# Side-chain swaps in a nanobody designed against a bacterial DUF2188 domain-containing protein

The target was a bacterial DUF2188 domain-containing protein, with the sequence: MTKYEYYVVESSFVARVGLGTTERLMPDGSWEDYPDRWEVLTSGRLLESEEQASAKARQLFELSDKRDAEDRK

The starting nanobody, numbered sequentially along its chain, was: QVQLQESGGGTVQPGGSLKLSCSAAPELVSNIDAMGWFRQAPGQEREFVAGIYAGNSNTYYADSVKGRFTISRDNAMNAVYLQMNSVKAEDTAVYYCAALLVYRLDNRRIVLDYWGQGTQVTVSS

Modelled complex:
């Protein structure tokens, strides 16, 4: 089983880092390759658990949705 | 003290090939998490080009170089290479080798990043 560390990067997105992998969580729930592992590890804030990462991701996606709706006004 | 040393830069014609090399000082090797290449053209921000991860040797590329550049490493991860094929004028830049070291202690991590001095690649007719 792959072990992951989860990060929030610049209060913008959630990423996970595993052995030989760096991925960004997308709004559809999938993980996409994120080539800049340097950014994630040097600038990201380590989260305590996968649950915390999921909760943070939901917050970020909800804020993005609200901002998009506001911009339509 | 030199921790990462690049070589192989120079002038190449459009459509040509060039191979860059980077070696890591022996004291870094056992803790390298990833090595890779970045580049910076005059007046632009440094951008990621290619990376290779120590664990499973997975490789990653910026979209602008996919299919043209190949990153590889030796078995001990004390050297990485960037094979540049089908080069374009847009590839002209100083190319920097970078290494990412990660130490994990209890519930903490310490991240150190090392950068080479850079090697110039010029694509010119």

All structures and changes in binding described here were predicted computationally, and none was measured in the laboratory.

## V29I/A34H/G55V/D113Q

In our computational screen, V29I/A34H/G55V/D113Q was predicted to leave binding about unchanged. The starting design, which served as the reference, could not be placed reliably on the target, but this variant could. Its H34 in CDR1 lay against the target's helical R37 and W38, V55 in CDR2 against L19, and Q113 in CDR3 against W38 and T42, while I29 made no consistent contact. These contacts brought no clear advantage, and the swaps were not kept.

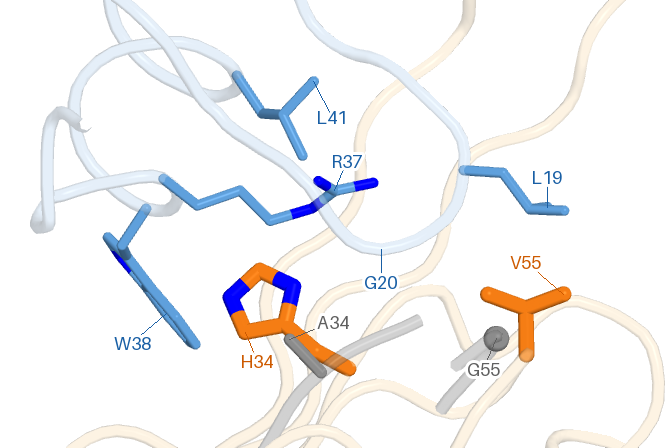
A34H and G55V are shown near target L19, G20, R37, W38 and L41, with old side chains in gray, new ones in orange and target residues in blue. Only one of the repeated predictions is pictured each time, with dashes for its possible hydrogen bonds; the description keeps to bonds found in a majority of the models.

## Y53E

After Y53E, the binder was predicted to show a loss in affinity relative to the reference. The swap replaced an aromatic ring in CDR2 with a carboxylate, which is costly to bury. Neither design docked convincingly, so no particular contact could be blamed, and Y53 was retained.

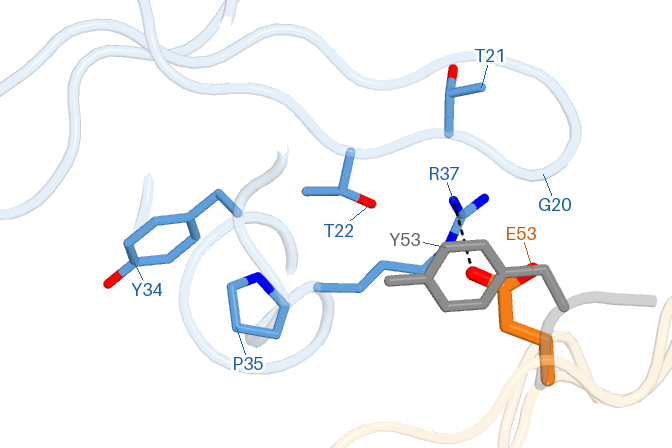
Y53E is shown with target G20, T21, T22, Y34, P35 and R37.

## D33N

The predicted outcome of D33N for engagement of the target was a loss. This CDR1 swap removed a negative charge while preserving size. The charge may therefore have been useful, although neither design had a dependable binding mode in which to check this. The binder kept D33.

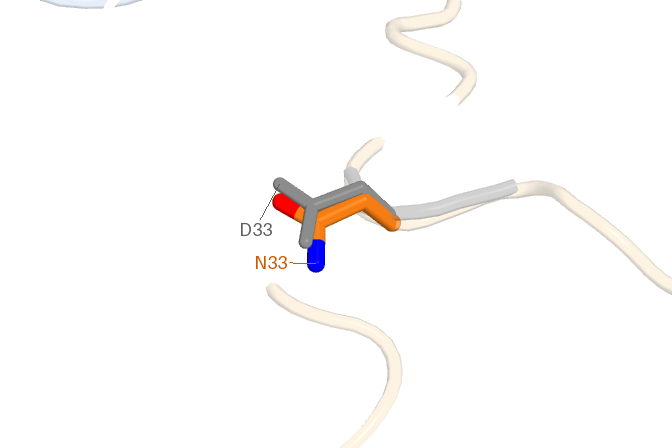
D33N is shown with the old binder laid onto the new pose and no target residue near enough to draw.

## V111A

Edited by V111A, the binder was expected to bind the target about as strongly as before. Placement remained uncertain with either side chain, so shortening this CDR3 residue revealed little about its role. The reference did not change.

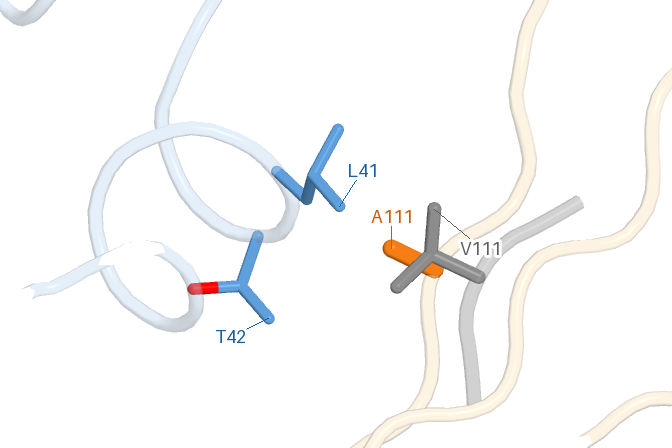
V111A is shown beside target L41 and T42.

## Y53S/Y60G/L100F/R104K

In the screen, Y53S/Y60G/L100F/R104K was predicted to weaken binding. It removed both aromatic rings at positions 53 and 60 of CDR2, while adding a ring and exchanging one basic residue for another in CDR3. With no reliable complex before or after, the loss could not be assigned to any one swap, and all were discarded.

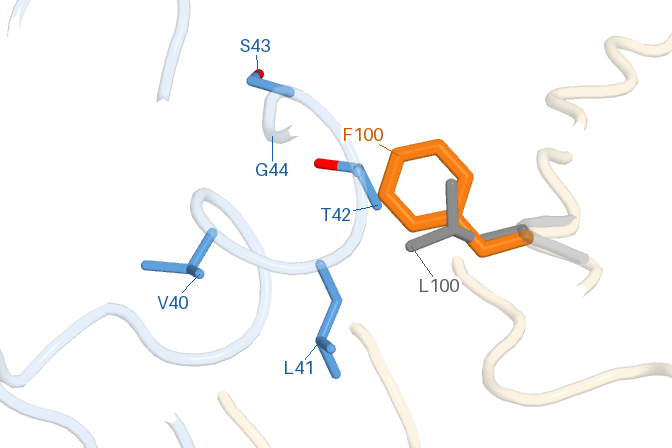
L100F is shown with target V40, L41, T42, S43 and G44, the old binder having been laid onto the new pose.

## R108L

After R108L, the binder showed a predicted gain in affinity and became the new reference. It now adopted a credible pose, with its A98 and L100 against target W38 and its Y53 against G20, T21 and R37. L108 itself, in CDR3, made no lasting contact with the target, so direct contacts did not explain the gain. Removing the charge may have favored a more suitable loop conformation.

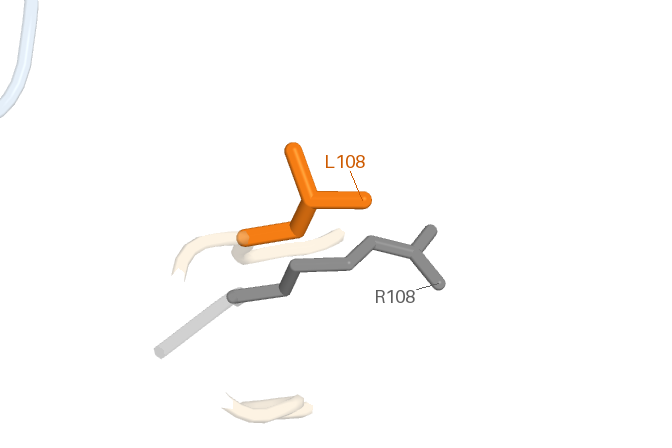
R108L is shown with no target residue close enough to draw.

## G51T

The modelled outcome of G51T for target engagement was essentially no change. Binder G51, in CDR2, had made no consistent contact, whereas threonine reached target W38. At the same time, the binder's A34 and F48 lost their contacts with that tryptophan. Packing thus appeared to have been redistributed around the ring without net benefit, and the swap was not adopted at this step.

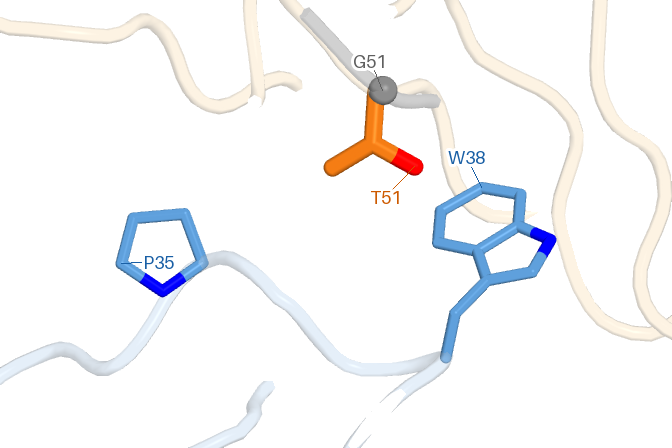
G51T is shown next to target P35 and W38.

## G36W/G55I/Y60L/L100F

With G36W/G55I/Y60L/L100F, the binder was expected to bind much less strongly. In the reference, binder G36 grazed target W38, G55 grazed L19, and L100 rested against R37, W38 and L41. Binder Y60 hydrogen-bonded to the backbone of target G20 and lay against the target's D33 and P35. The variant could no longer be placed reliably and was rejected. Added bulk around W38 was a plausible cause, though the swaps were not separated.

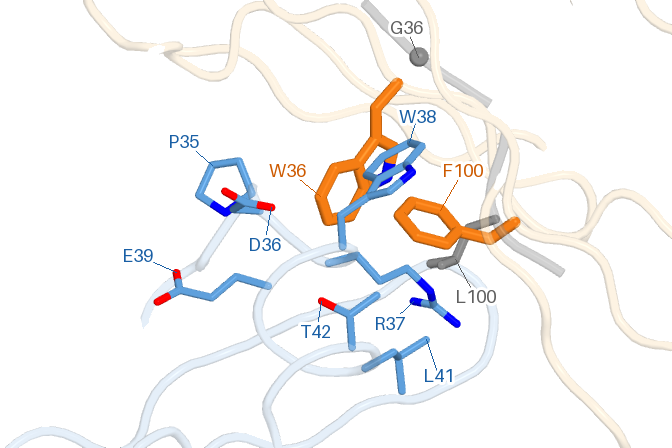
L100F and G36W are shown with target P35, D36, R37, W38, E39, L41 and T42, the variant having been laid onto the earlier pose.

## Y60F

Our screen predicted that Y60F would weaken binding. Phenylalanine kept the ring that had met target D33 and P35 but lacked the hydroxyl, the likely donor to the G20 backbone, and the pose became uncertain. This suggested that a ring at this position was unhelpful without its polar anchor. The swap was dropped.

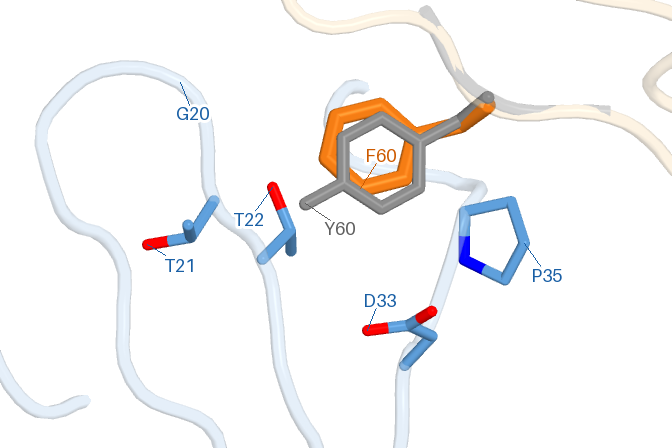
Y60F is shown with target G20, T21, T22, D33 and P35, the variant having been laid onto the earlier pose.

## Y53W/N56D/L100F/V111T

After Y53W/N56D/L100F/V111T, the binder was predicted to suffer a large loss in affinity. Binder Y53 had fitted against target G20, T21 and R37 while hydrogen-bonding to T22, and N56 had lightly touched L19 and G20. L100 and V111 had covered part of the target helix, both reaching L41. No dependable pose survived. Larger rings at 53 and 100, or greater polarity beside the target's leucines, could each have contributed, and the set was rejected.

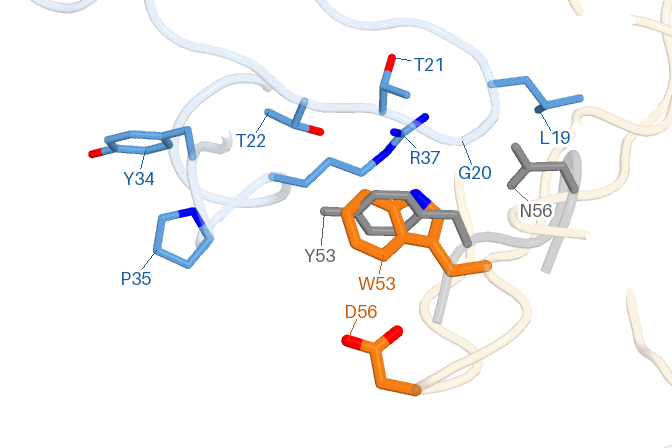
Y53W and N56D are shown with target L19, G20, T21, T22, Y34, P35 and R37.

## G55V

For engagement of the target, the computed outcome of G55V was a loss. Binder G55 had only skimmed target L19, and although valine offered a nonpolar partner for that leucine, the variant did not dock convincingly. The contacts gave no clear explanation, though valine may have restricted the CDR2 backbone unfavorably in this background. The reference was retained.

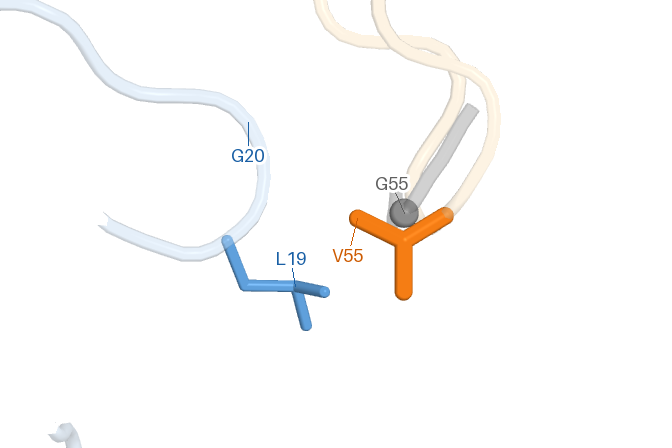
G55V is shown near target L19 and G20, with the variant laid onto the earlier pose.

## A98F

Carrying A98F, the binder was expected to bind the target far less strongly. The methyl group of A98, at the base of CDR3, had sat directly against target W38, and with phenylalanine the complex lost its defined arrangement. The new ring probably took up space that the tryptophan needed. Alanine was kept.

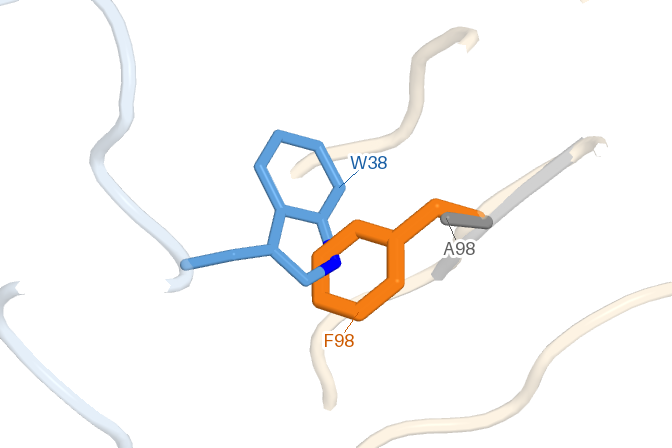
A98F is shown beside target W38, with the variant laid onto the earlier pose.

## V111L

In the computational screen, V111L was predicted to weaken binding. Binder V111 had made a nonpolar contact with L41 on the target helix, whereas the leucine variant could not be positioned with confidence. Because both side chains are hydrophobic, the extra length or different branching was the likelier problem. V111 remained.

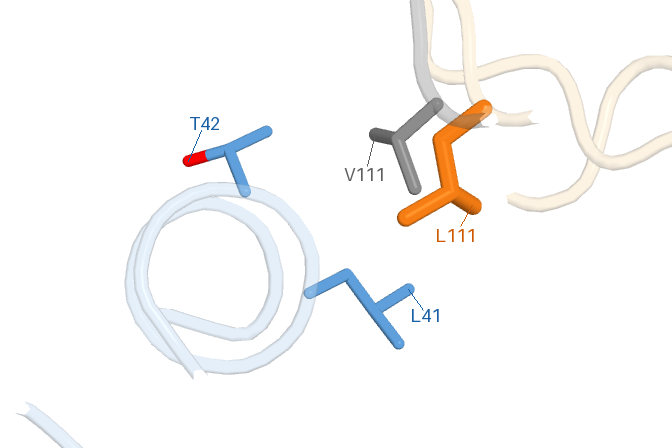
V111L is shown with target L41 and T42.

## R104I

After R104I, the binder showed a predicted drop in affinity. Binder R104, in CDR3, had lain along E5 of a target strand and formed a salt bridge with it. Isoleucine could supply neither the reach nor the charge, which plausibly explained why the pose became unreliable. The arginine was retained.

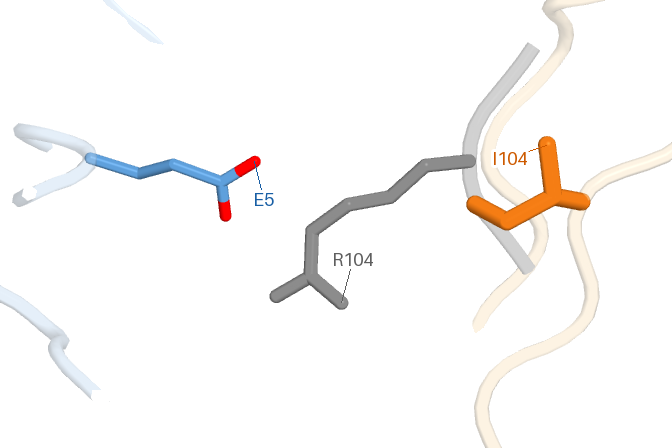
R104I is shown with target E5.

## Y60G

The predicted outcome of Y60G for target engagement was an improvement, and this variant became the reference. Glycine gave up the hydrogen bond to target G20 and the packing against target D33, retaining only a slight touch on P35. Elsewhere, binder Y53 lost its contacts with T21 and T22, while binder R109 exchanged a hydrogen bond to the L41 backbone for a salt bridge with E5.

Removing the ring may have let the binder settle differently. Taken with Y60F, the result suggested that bulk here carried a cost that tyrosine's hydrogen bond only partly repaid.

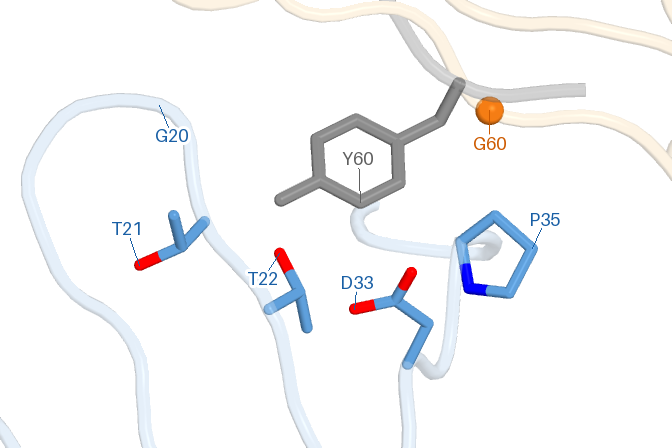
Y60G is shown with target G20, T21, T22, D33 and P35.

## R109F

Once edited by R109F, the binder was expected to bind much more weakly. Binder R109, in CDR3, had paired with target E5 and rested against L46, and the phenylalanine variant had no trustworthy pose. The swap both removed the charge and introduced a broad, rigid ring beside a carboxylate, so the loss could not be attributed to the salt bridge alone. It was not carried forward.

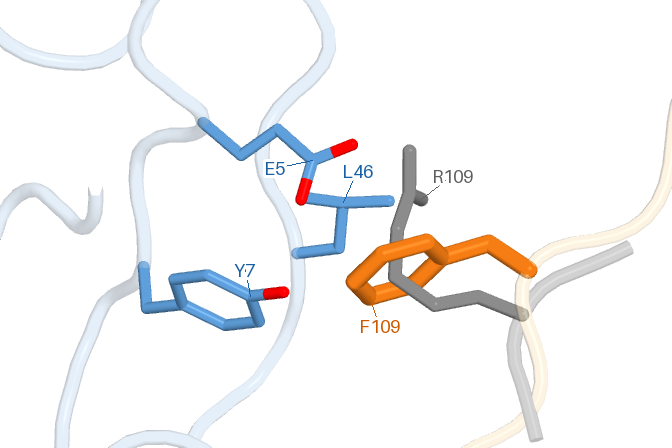
R109F is shown with target E5, Y7 and L46.

## A34T/G51T/G55V/R109P

In our screen, A34T/G51T/G55V/R109P was predicted to strengthen binding, and it became the reference. Binder T34 reached target R37 as well as the W38 that alanine had contacted. T51 and V55 replaced glancing glycine contacts with fuller packing, against P35 and W38 and against L19, respectively. P109 gave up the salt bridge but lay against E5 and L46. Binder Y53 regained T21 and its hydrogen bond to T22 while losing one to the P35 backbone, and L100 lost contact with L41.

Compact side chains appeared to fill gaps across the interface, but no single swap could be credited. In an earlier background, G51T alone had been neutral and G55V alone unfavorable, so their value probably depended on context.

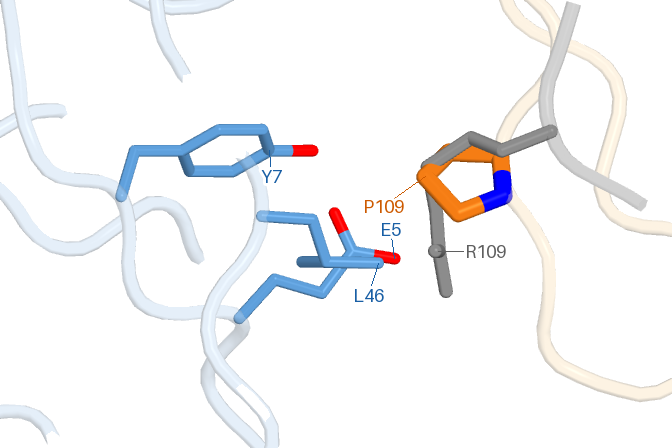
R109P is shown with target E5, Y7 and L46.

## G60L

After G60L, the binder was predicted to show a large loss in affinity. Where glycine had just brushed target P35, leucine pressed against both P35 and the target's D33. However, the binder's framework residue F48 lost contact with D36 and W38, and T51 lost P35. Leucine seemed to prop the surfaces apart, gaining peripheral contact at the expense of central packing. G60 was kept.

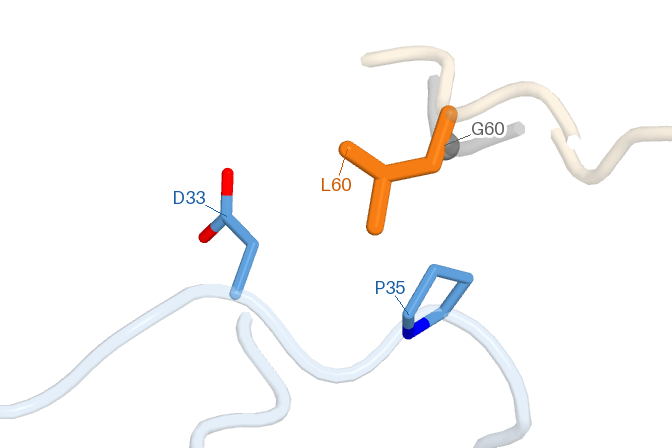
G60L is shown beside target D33 and P35.

## T34Y

The computed outcome of T34Y for engagement of the target was a large loss. Binder T34 had nestled against target R37 and W38, and with tyrosine no reliable pose remained. Alanine, threonine and histidine had each been accommodated in some design, so the longer aromatic side chain probably exceeded the available space. The swap was rejected.

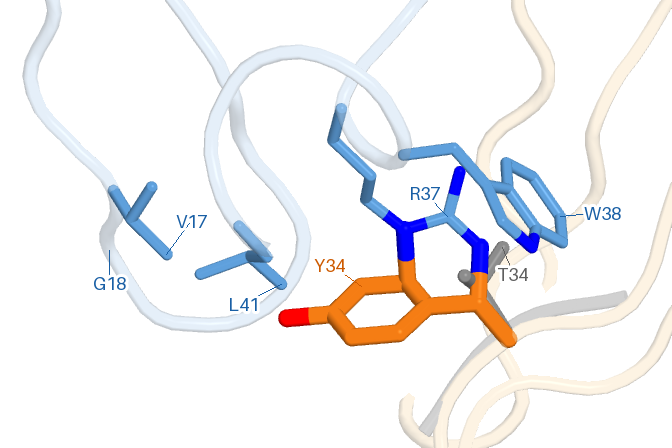
T34Y is shown with target V17, G18, R37, W38 and L41.

## The final design

The best design carried A34T/G51T/G55V/Y60G/R108L/R109P. It was predicted to bind far better than the starting nanobody, although confidence in its modelled interface was only moderate.

Its sequence was: QVQLQESGGGTVQPGGSLKLSCSAAPELVSNIDTMGWFRQAPGQEREFVATIYAVNSNTGYADSVKGRFTISRDNAMNAVYLQMNSVKAEDTAVYYCAALLVYRLDNLPIVLDYWGQGTQVTVSS

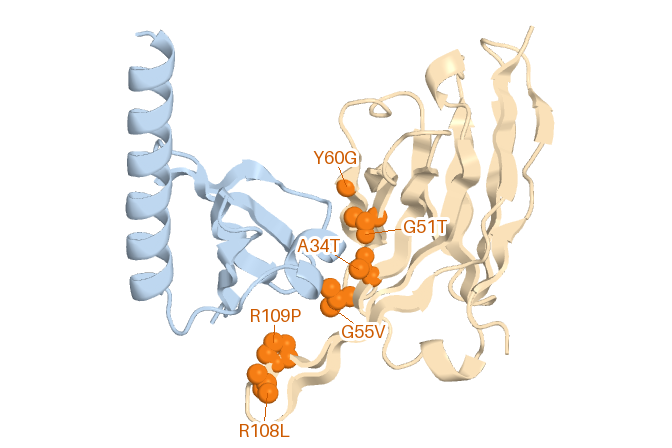
The whole final complex is shown with the target in pale blue, the binder in pale orange and the side chains that differ from the start as orange spheres.

## What the target asked of a binder

The predictions favored an interface built around target W38. The binder surrounded this residue with small side chains at T34, T51 and A98, together with L100 and the framework aromatics F38, F48 and W115. Further along the target helix, binder V111 met L41 and D113 met T42. Valine was preferred to leucine at 111 once a pose was established.

On one flank, the models favored tyrosine at binder position 53, whose ring lay against target G20, T21 and R37 and which hydrogen-bonded to T22. Binder N58 bonded to the G20 backbone, and V55 covered L19, although that valine was part of a gain only in combination. Charge pairing was favored between binder D33 and target R37 and between binder R104 and target E5, even though R104 also lay near the like charge of R37. Compact P109 was accommodated against E5 and L46, and leucine was preferred to arginine at 108 despite making no steady contact.

The predictions argued against neutralizing binder D33 or R104, against large rings at 34, 98 or 109, and against bulk at 60, where glycine did best. Phenylalanine at 100 appeared only in unfavorable combinations and was never tested alone. Overall, they favored compact side chains that let the binder close around W38, held on either side by well-placed hydrogen bonds and salt bridges.